The binder covers a mostly helical surface of a bacteriocin immunity protein from Companilactobacillus. Aromatic and aliphatic side chains lie in the middle of this patch, with asparagines and charged residues around them.

Target sequence: MKKEAKLDLINNLLNELNSTLDNKDAKNFVFIAYSVINKPEKISMRVKEIPDALDELDRNFIALSQNDYHFSDESMKVYRQLRKLALSKFGHGWGGLIAAKLW

The starting binder is a nanobody: QVQLQESGGGLVQAGGSLRLSCAASAALSSFEYVGWYRQAPGKERAAAAAAMIIGRTSAADSVKGRFTISRDNAKNTVYLQMNSLKPEDTAVYYCAALRDGGGMTLYWGQGTQVTVSS

Predicted structure:
Amino acid sequence: MKKEAKLDLINNLLNELNSTLDNKDAKNFVFIAYSVINKPEKISMRVKEIPDALDELDRNFIALSQNDYHFSDESMKVYRQLRKLALSKFGHGWGGLIAAKLW
Amino acid sequence: QVQLQESGGGLVQAGGSLRLSCAASAALSSFEYVGWYRQAPGKERAAAAAAMIIGRTSAADSVKGRFTISRDNAKNTVYLQMNSLKPEDTAVYYCAALRDGGGMTLYWGQGTQVTVSS
């Protein structure tokens, strides 16, 4: 997949995820990931941010779930699509093992 | 088009303080989020000292208790007060502002260099 197309798909999913969230902290974590992925750099540099930005989002969403926030089915569906596009499971070993707590 | 201009960076000794400013060309209330981000030398990604305008603030764990965000609505300016600075705080610091109008629109400043010497 071309870098531009991957970045467009990730950005579309981040916008969709944001629209499904009703928690300000969850939205803030999405804003942070979006800002890093869309920093004022060339596309090749921005695409490199995707794994680590989504790792940080994953950690923050897990922390929200541990503090009694419940993600909607719609939010979870969009988030699964994001993870599928963005990452090898190696980079998300923690996310793969703890996905049950988030879901 | 929104313009963001950072200022206040410089060279400082470890343990010192700096205050960064981010002047916006639009009212701060027009943004969902205004925050401070940093990019350390030799790193490809930004670590954030993020904040919400309008009654909420947050900070990354690595800077919590040391960095404080504030604002002056009359000057359309957001501040980052940085205390107890450490060499690992050395970075280019960027102001970012976000509007959510059915899609996220992101505005960035040009950055200001902060260098903390031991």

Numbering runs sequentially along each chain and follows no antibody scheme. All structures and outcomes here come from computational predictions of the interface, not from measurements.

At the start, the binder's CDR1 and CDR3 meet at target F31, while CDR3 residue M104 lies among target L14, N15, N18, F31 and Y34. The framework covers target S35 through P40 and reaches K48 and D52. Each candidate carries mutations in the parent, the best binder so far, and is compared with it.

## Candidate 1

After Y33D/R56L/L98F/L106P, predicted binding is far worse than the parent's. No reliable pose emerges, so only the old contacts can guide us. Binder Y33 and L98 pack on target F31, R56 pairs with target D25, and L106 rests on target Y34, S35 and N38. All are disturbed together, leaving the cause open.

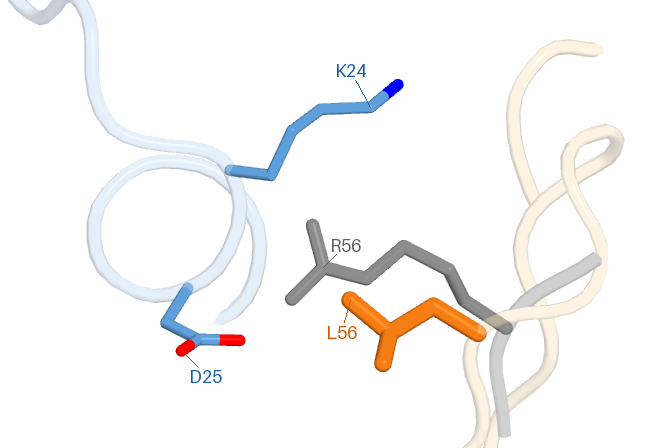
R56L near target K24 and D25, overlaid on the parent's pose, with the old side chain gray, the new one orange and target residues blue. These views use one predicted model apiece and draw its polar contacts as dashes; the text counts only contacts that most of the models share.

## Candidate 2

Applied to the parent, A50N is predicted to be about neutral for binding. Neither side chain makes steady contact from this CDR2 position. The pose shifts, costing binder E44 its backbone hydrogen bond to target K39 and binder R45 its salt bridge to target D52, which suggests these links are dispensable. The parent stays.

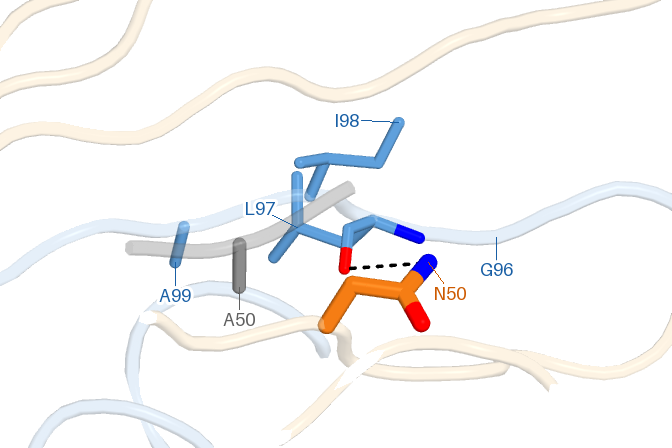
A50N with target G96, L97, I98 and A99, the old binder overlaid on the new pose.

## Candidate 3

As a result of E32P/Y33L/L98R/G103S, much predicted affinity is lost, and the binder's placement becomes uncertain. Binder E32, Y33 and L98 all touch target F31 in the parent, whereas G103 only grazes target N15. Crowding an aromatic ring with proline and charged arginine may be costly, but no mutation is tested alone.

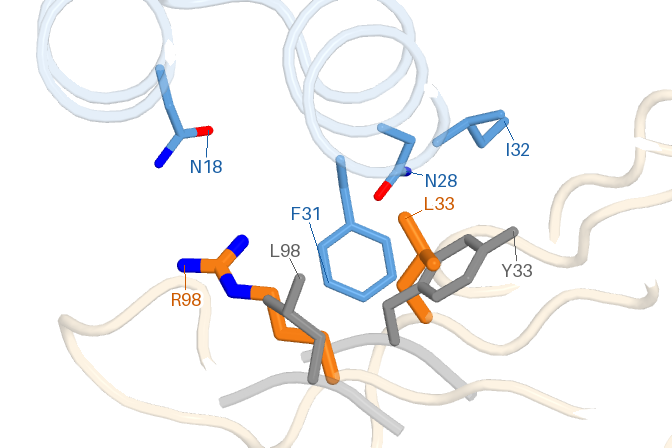
Y33L and L98R with target N18, N28, F31 and I32.

## Candidate 4

Once E32Q/A50M/L98V/L106K is made, the binder is expected to grip far more loosely. There is no dependable pose to inspect. Binder positions 32 and 98 again change beside target F31, and a charged lysine replaces the leucine lying on target Y34, a plausible but unproven liability.

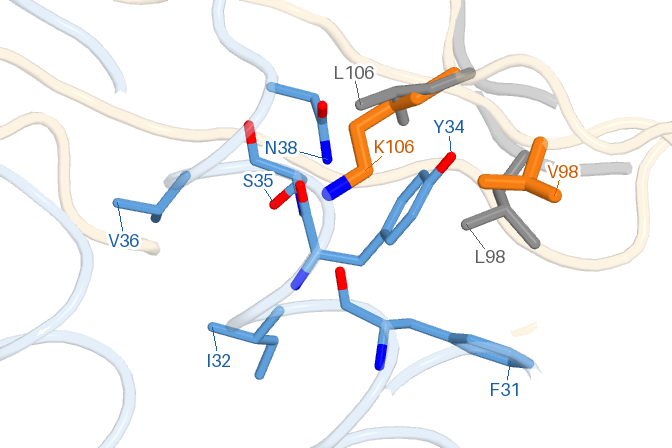
L106K and L98V near target F31, Y34, S35 and N38, overlaid on the parent's pose.

## Candidate 5

If the binder takes on M52D/R56S/L98I/L106R, its predicted engagement is severely impaired. The model cannot place it with confidence. Binder M52 has no steady contact to lose, but serine cannot keep R56's salt bridge to target D25, and both CDR3 leucines change, one to a long, charged side chain.

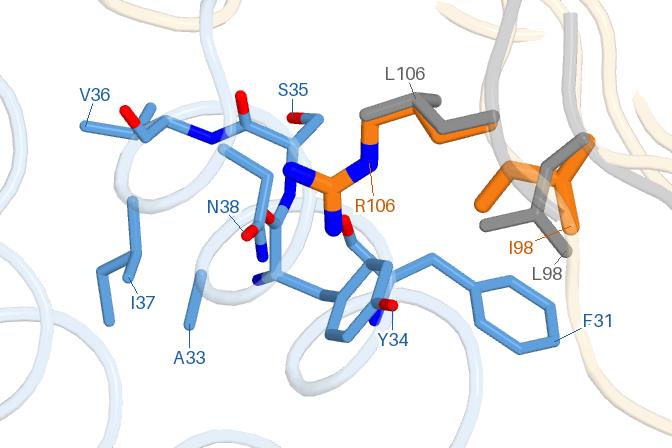
L106R and L98I near target F31, Y34, S35 and N38, overlaid on the parent's pose.

## Candidate 6

With L106V, predicted binding moves upward. Valine packs on the same target residues as leucine: Y34, S35 and N38. The gains appear in the binder's framework, where Y37 reaches target V36 and W108 hydrogen-bonds to the backbone of target S35. The shorter side chain may let the framework settle closer to the helix. This candidate becomes the parent.

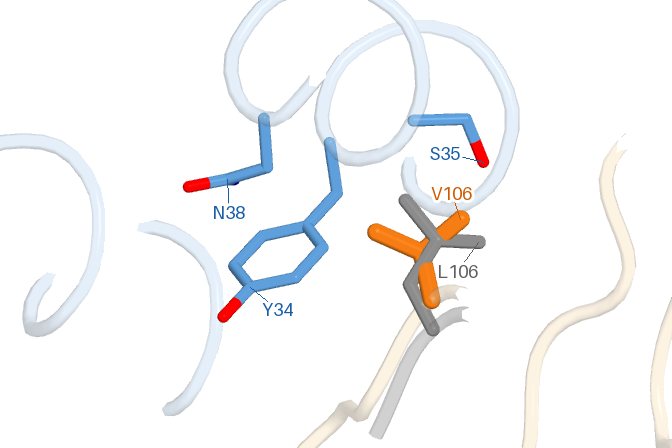
L106V with target Y34, S35 and N38.

## Candidate 7

After Y33A/L98A/D100E/V106T, modelled binding is far worse than the parent's, with no trustworthy pose. Binder Y33 now covers target N28, F31 and I32, and alanines at 33 and 98 would remove much of the surface against F31. Meanwhile, the side chain bonded to target N18 lengthens and position 106 turns polar.

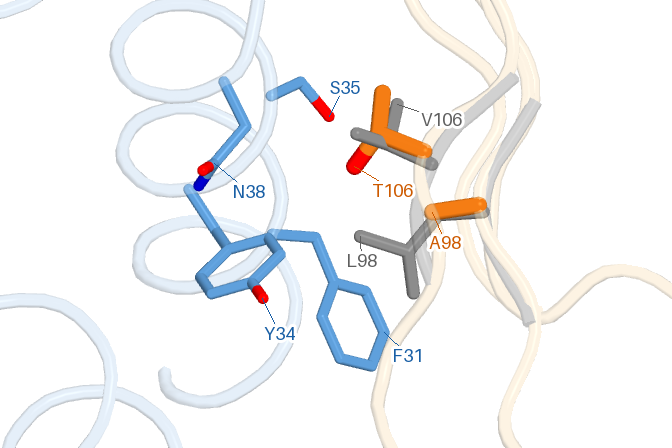
V106T and L98A near target F31, Y34, S35 and N38, overlaid on the parent's pose.

## Candidate 8

Applied to the parent, D100T disfavors predicted binding. The binder's aspartate hydrogen-bonds to target N18, whereas threonine packs on target F31 instead. Binder W108 also loses its bond to the target S35 backbone. Extra packing apparently does not make up for the polar links, so D100 stays.

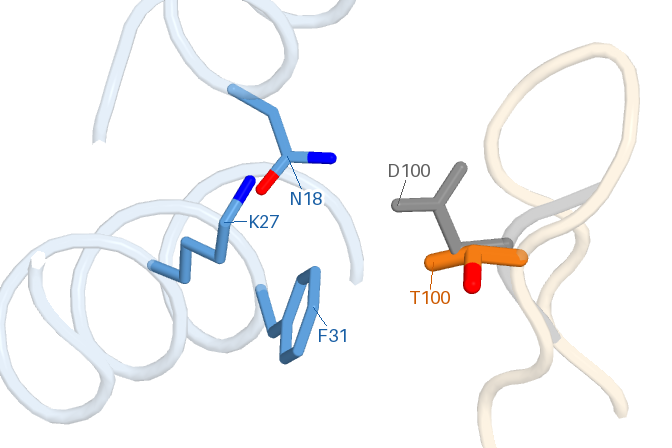
D100T with target N18, K27 and F31.

## Candidate 9

As a result of I53S, predicted affinity is essentially neither gained nor lost. In the binder's CDR2, isoleucine packs against target N28, while serine hydrogen-bonds to it. An asparagine can accommodate either kind of contact, and the exchange seems about even. The parent is kept.

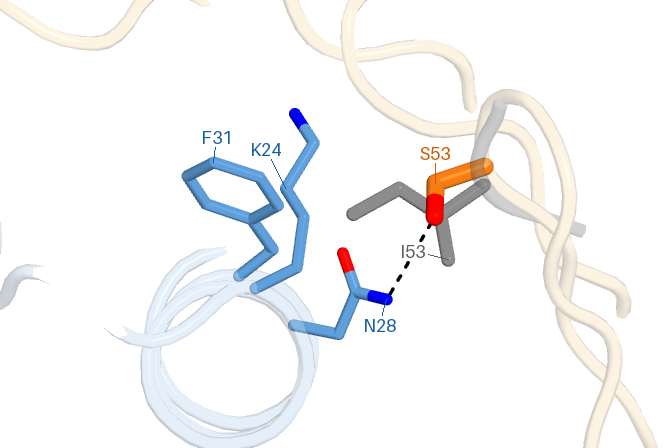
I53S with target K24, N28 and F31.

## Candidate 10

Once L98Q is made, the binder is predicted to hold the target far more loosely, and no convincing pose remains. This single mutation isolates a binder residue that packs on target F31. Glutamine is near leucine in size but ends in a polar amide, so the site probably needs nonpolar contact.

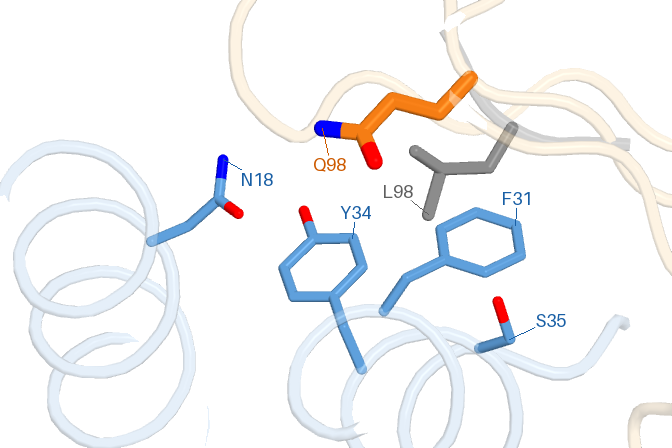
L98Q with target N18, F31, Y34 and S35.

## Candidate 11

If the binder takes on R56D/S58Y/D100F/V106I, its engagement will likely be greatly impaired. The predicted pose is unreliable. Aspartate at binder position 56 would face the like-charged target D25, and phenylalanine at 100 cannot hydrogen-bond to target N18. The contributions of S58Y, at a position without steady contact, and V106I cannot be separated from these.

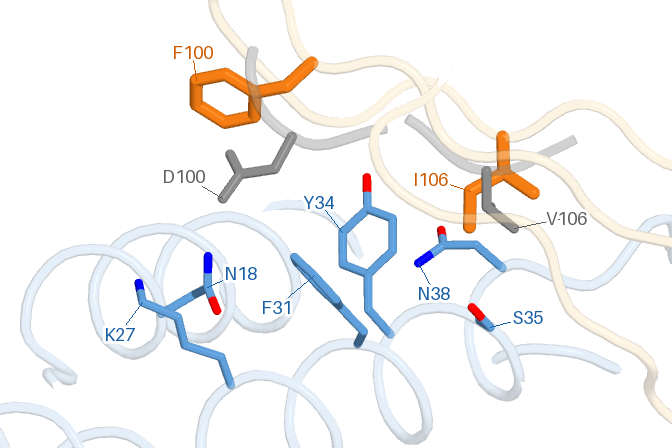
V106I and D100F with target N18, F31, Y34, S35 and N38.

## Candidate 12

With M104W, predicted binding moves downward. Tryptophan touches the same target residues as methionine: L14, N15, N18, V30, F31 and Y34. However, the backbone hydrogen bond to target N15 disappears, as does binder D100's bond to target N18. Although binder Y37 and A51 gain packing on target I32, the rigid ring may displace CDR3 where flexible methionine fits.

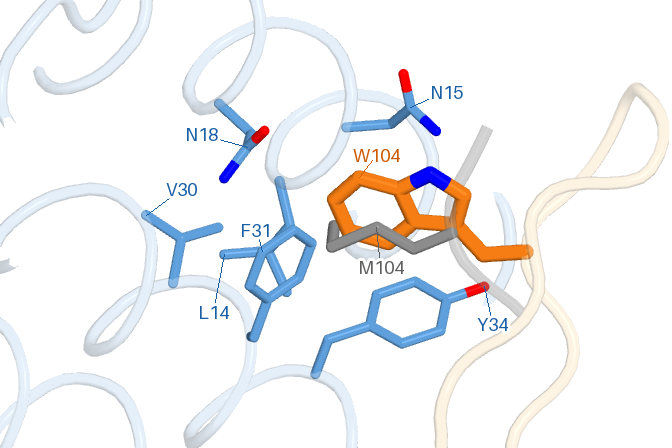
M104W with target L14, N15, N18, V30, F31 and Y34.

## Candidate 13

After Y33H/I54K/L98F/G103V, computed binding is far worse than the parent's. Binder H33 keeps target F31 and hydrogen-bonds to N28, but leaves I32. Binder F98 reaches target Y34 as well as F31, while K54 and V103 make little or no contact. Binder W108's backbone partner switches from target S35 to N38. These modest changes do not readily explain so large a drop.

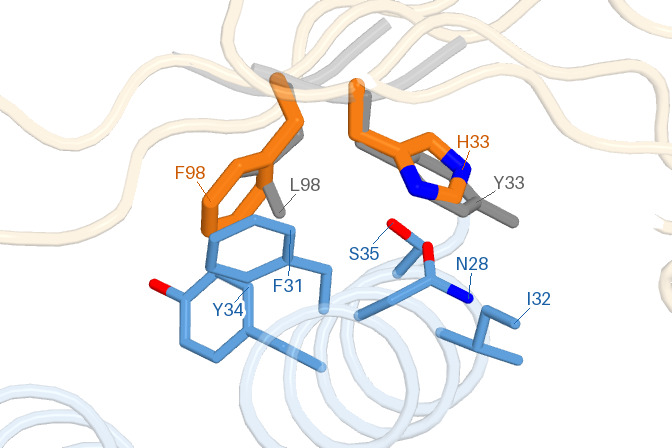
Y33H and L98F with target N28, F31, I32, Y34 and S35.

## Candidate 14

Applied to the parent, Y33I/A51V/G103S/V106I favors predicted binding. Binder I33 packs on target F31 and I32, and V51 reaches I32 where alanine had no steady contact. Binder S103 still only brushes target N15, and I106 retains just target S35.

Elsewhere, binder Q39 hydrogen-bonds to target K39, binder Y94 meets target P40 and binder D100 touches target F31, while binder W108 leaves target S35 and M104 leaves target N18. Better nonpolar coverage of I32 may explain the gain, though no mutation is isolated. All four carry forward.

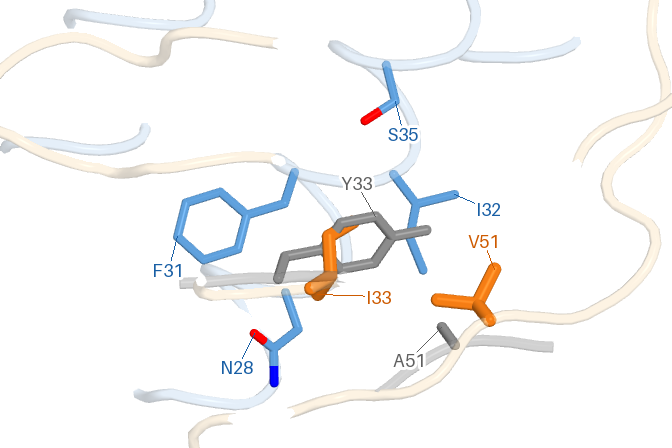
Y33I and A51V with target N28, F31, I32 and S35.

## Candidate 15

As a result of E32P/L98M/S103R/I106R, a great deal of predicted affinity is lost. No pose is well supported. Binder E32 now forms a salt bridge with target K24, which proline cannot keep. The packing on target F31 also changes, and bulky arginines enter CDR3 beside target N15 and S35.

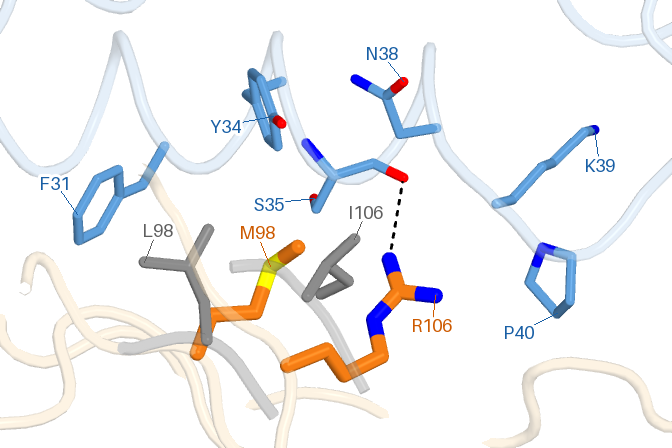
L98M and I106R with target F31, Y34, S35, N38, K39 and P40.

## Candidate 16

Once I33F/V51A/I54L/I106L is made, the modelled grip is far looser. Binder F33 moves off target F31 and I32 onto S35, and A51 loses I32. Binder L54 only skims target K24 and N28, while L106 adds target N38.

The framework rearranges too: binder Y37 trades its packing for a hydrogen bond to target S35, and binder Q39 releases target K39. Binder R45 gains a salt bridge to target E49 and I53 reaches target I32, but these seem not to offset the lost central packing.

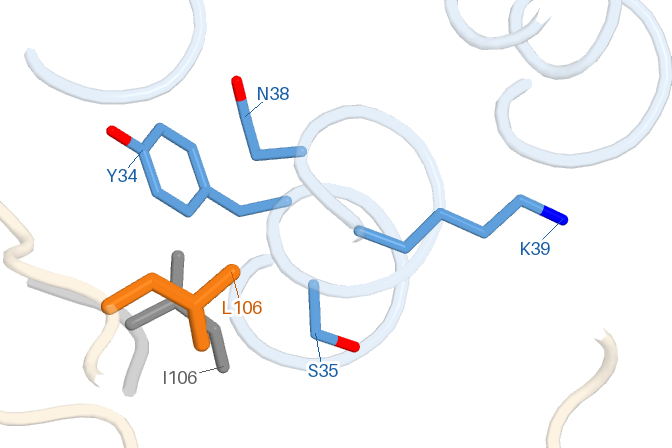
I106L with target Y34, S35, N38 and K39.

## Candidate 17

If the binder takes on E32M/R56N/D100L/M104F, its engagement is expected to be badly impaired, and its position is left unresolved. These mutations remove the charges paired with target K24 and D25, and the side-chain bond to target N18. An aromatic ring also replaces binder M104, recalling M104W.

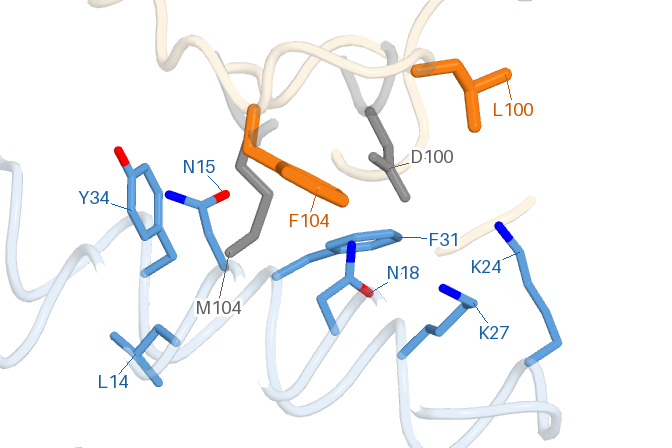
M104F and D100L near target N15, N18, F31 and Y34, overlaid on the parent's pose.

## Candidate 18

With L28I/I53F/L98V/I106V, predicted binding moves upward. Binder position 28 has no steady contact either way. Binder F53 keeps target N28 and adds I32, V98 stays on target F31, and V106 regains target Y34 and N38.

Binder M104 returns to target N18, and W108 recovers its packing and backbone bond at target S35, giving up target N38. Binder Q39 and Y94 lose their contacts. The credit cannot be divided, but L98V, also present in candidate 4, is evidently tolerable in this setting. All four are kept.

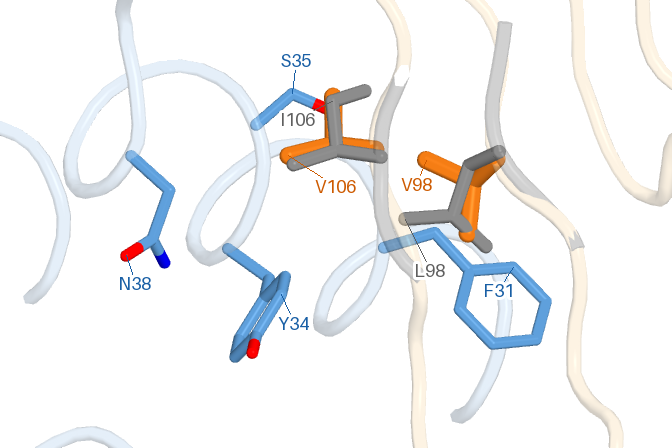
I106V and L98V with target F31, Y34, S35 and N38.

## What the target asks of a binder

Candidate 18 is the best design overall, with a confidently modelled interface and far better predicted binding than the start. Its net mutations are L28I/Y33I/A51V/I53F/L98V/G103S/L106V.

Final sequence: QVQLQESGGGLVQAGGSLRLSCAASAAISSFEIVGWYRQAPGKERAAAAAVMFIGRTSAADSVKGRFTISRDNAKNTVYLQMNSLKPEDTAVYYCAAVRDGGSMTVYWGQGTQVTVSS

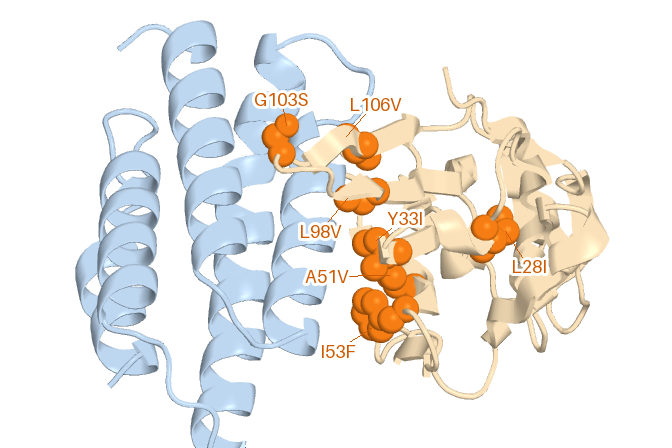
The whole final complex, with the target pale blue, the binder pale orange and side chains that differ from the start as orange spheres.

The predictions favor nonpolar coverage of target F31 and I32, supplied by binder I33, V51, F53 and V98, although these residues arrive in groups. Against target Y34, S35 and N38, they favor compact valine over leucine at binder position 106, with W108 bonded to the target backbone nearby. Flexible M104 suits the site between target L14, N15 and Y34, and binder D100 supplies the hydrogen bond to target N18.

Around this core, the best model pairs binder E32, R56, E44 and R45 with target K24, D25, K48 and D52, respectively, though none is mutated alone. The clearest things to avoid are glutamine at binder position 98, threonine at 100 and tryptophan at 104. Charge or proline at 106 and replacements of R56 also accompany large predicted losses, but always alongside other mutations.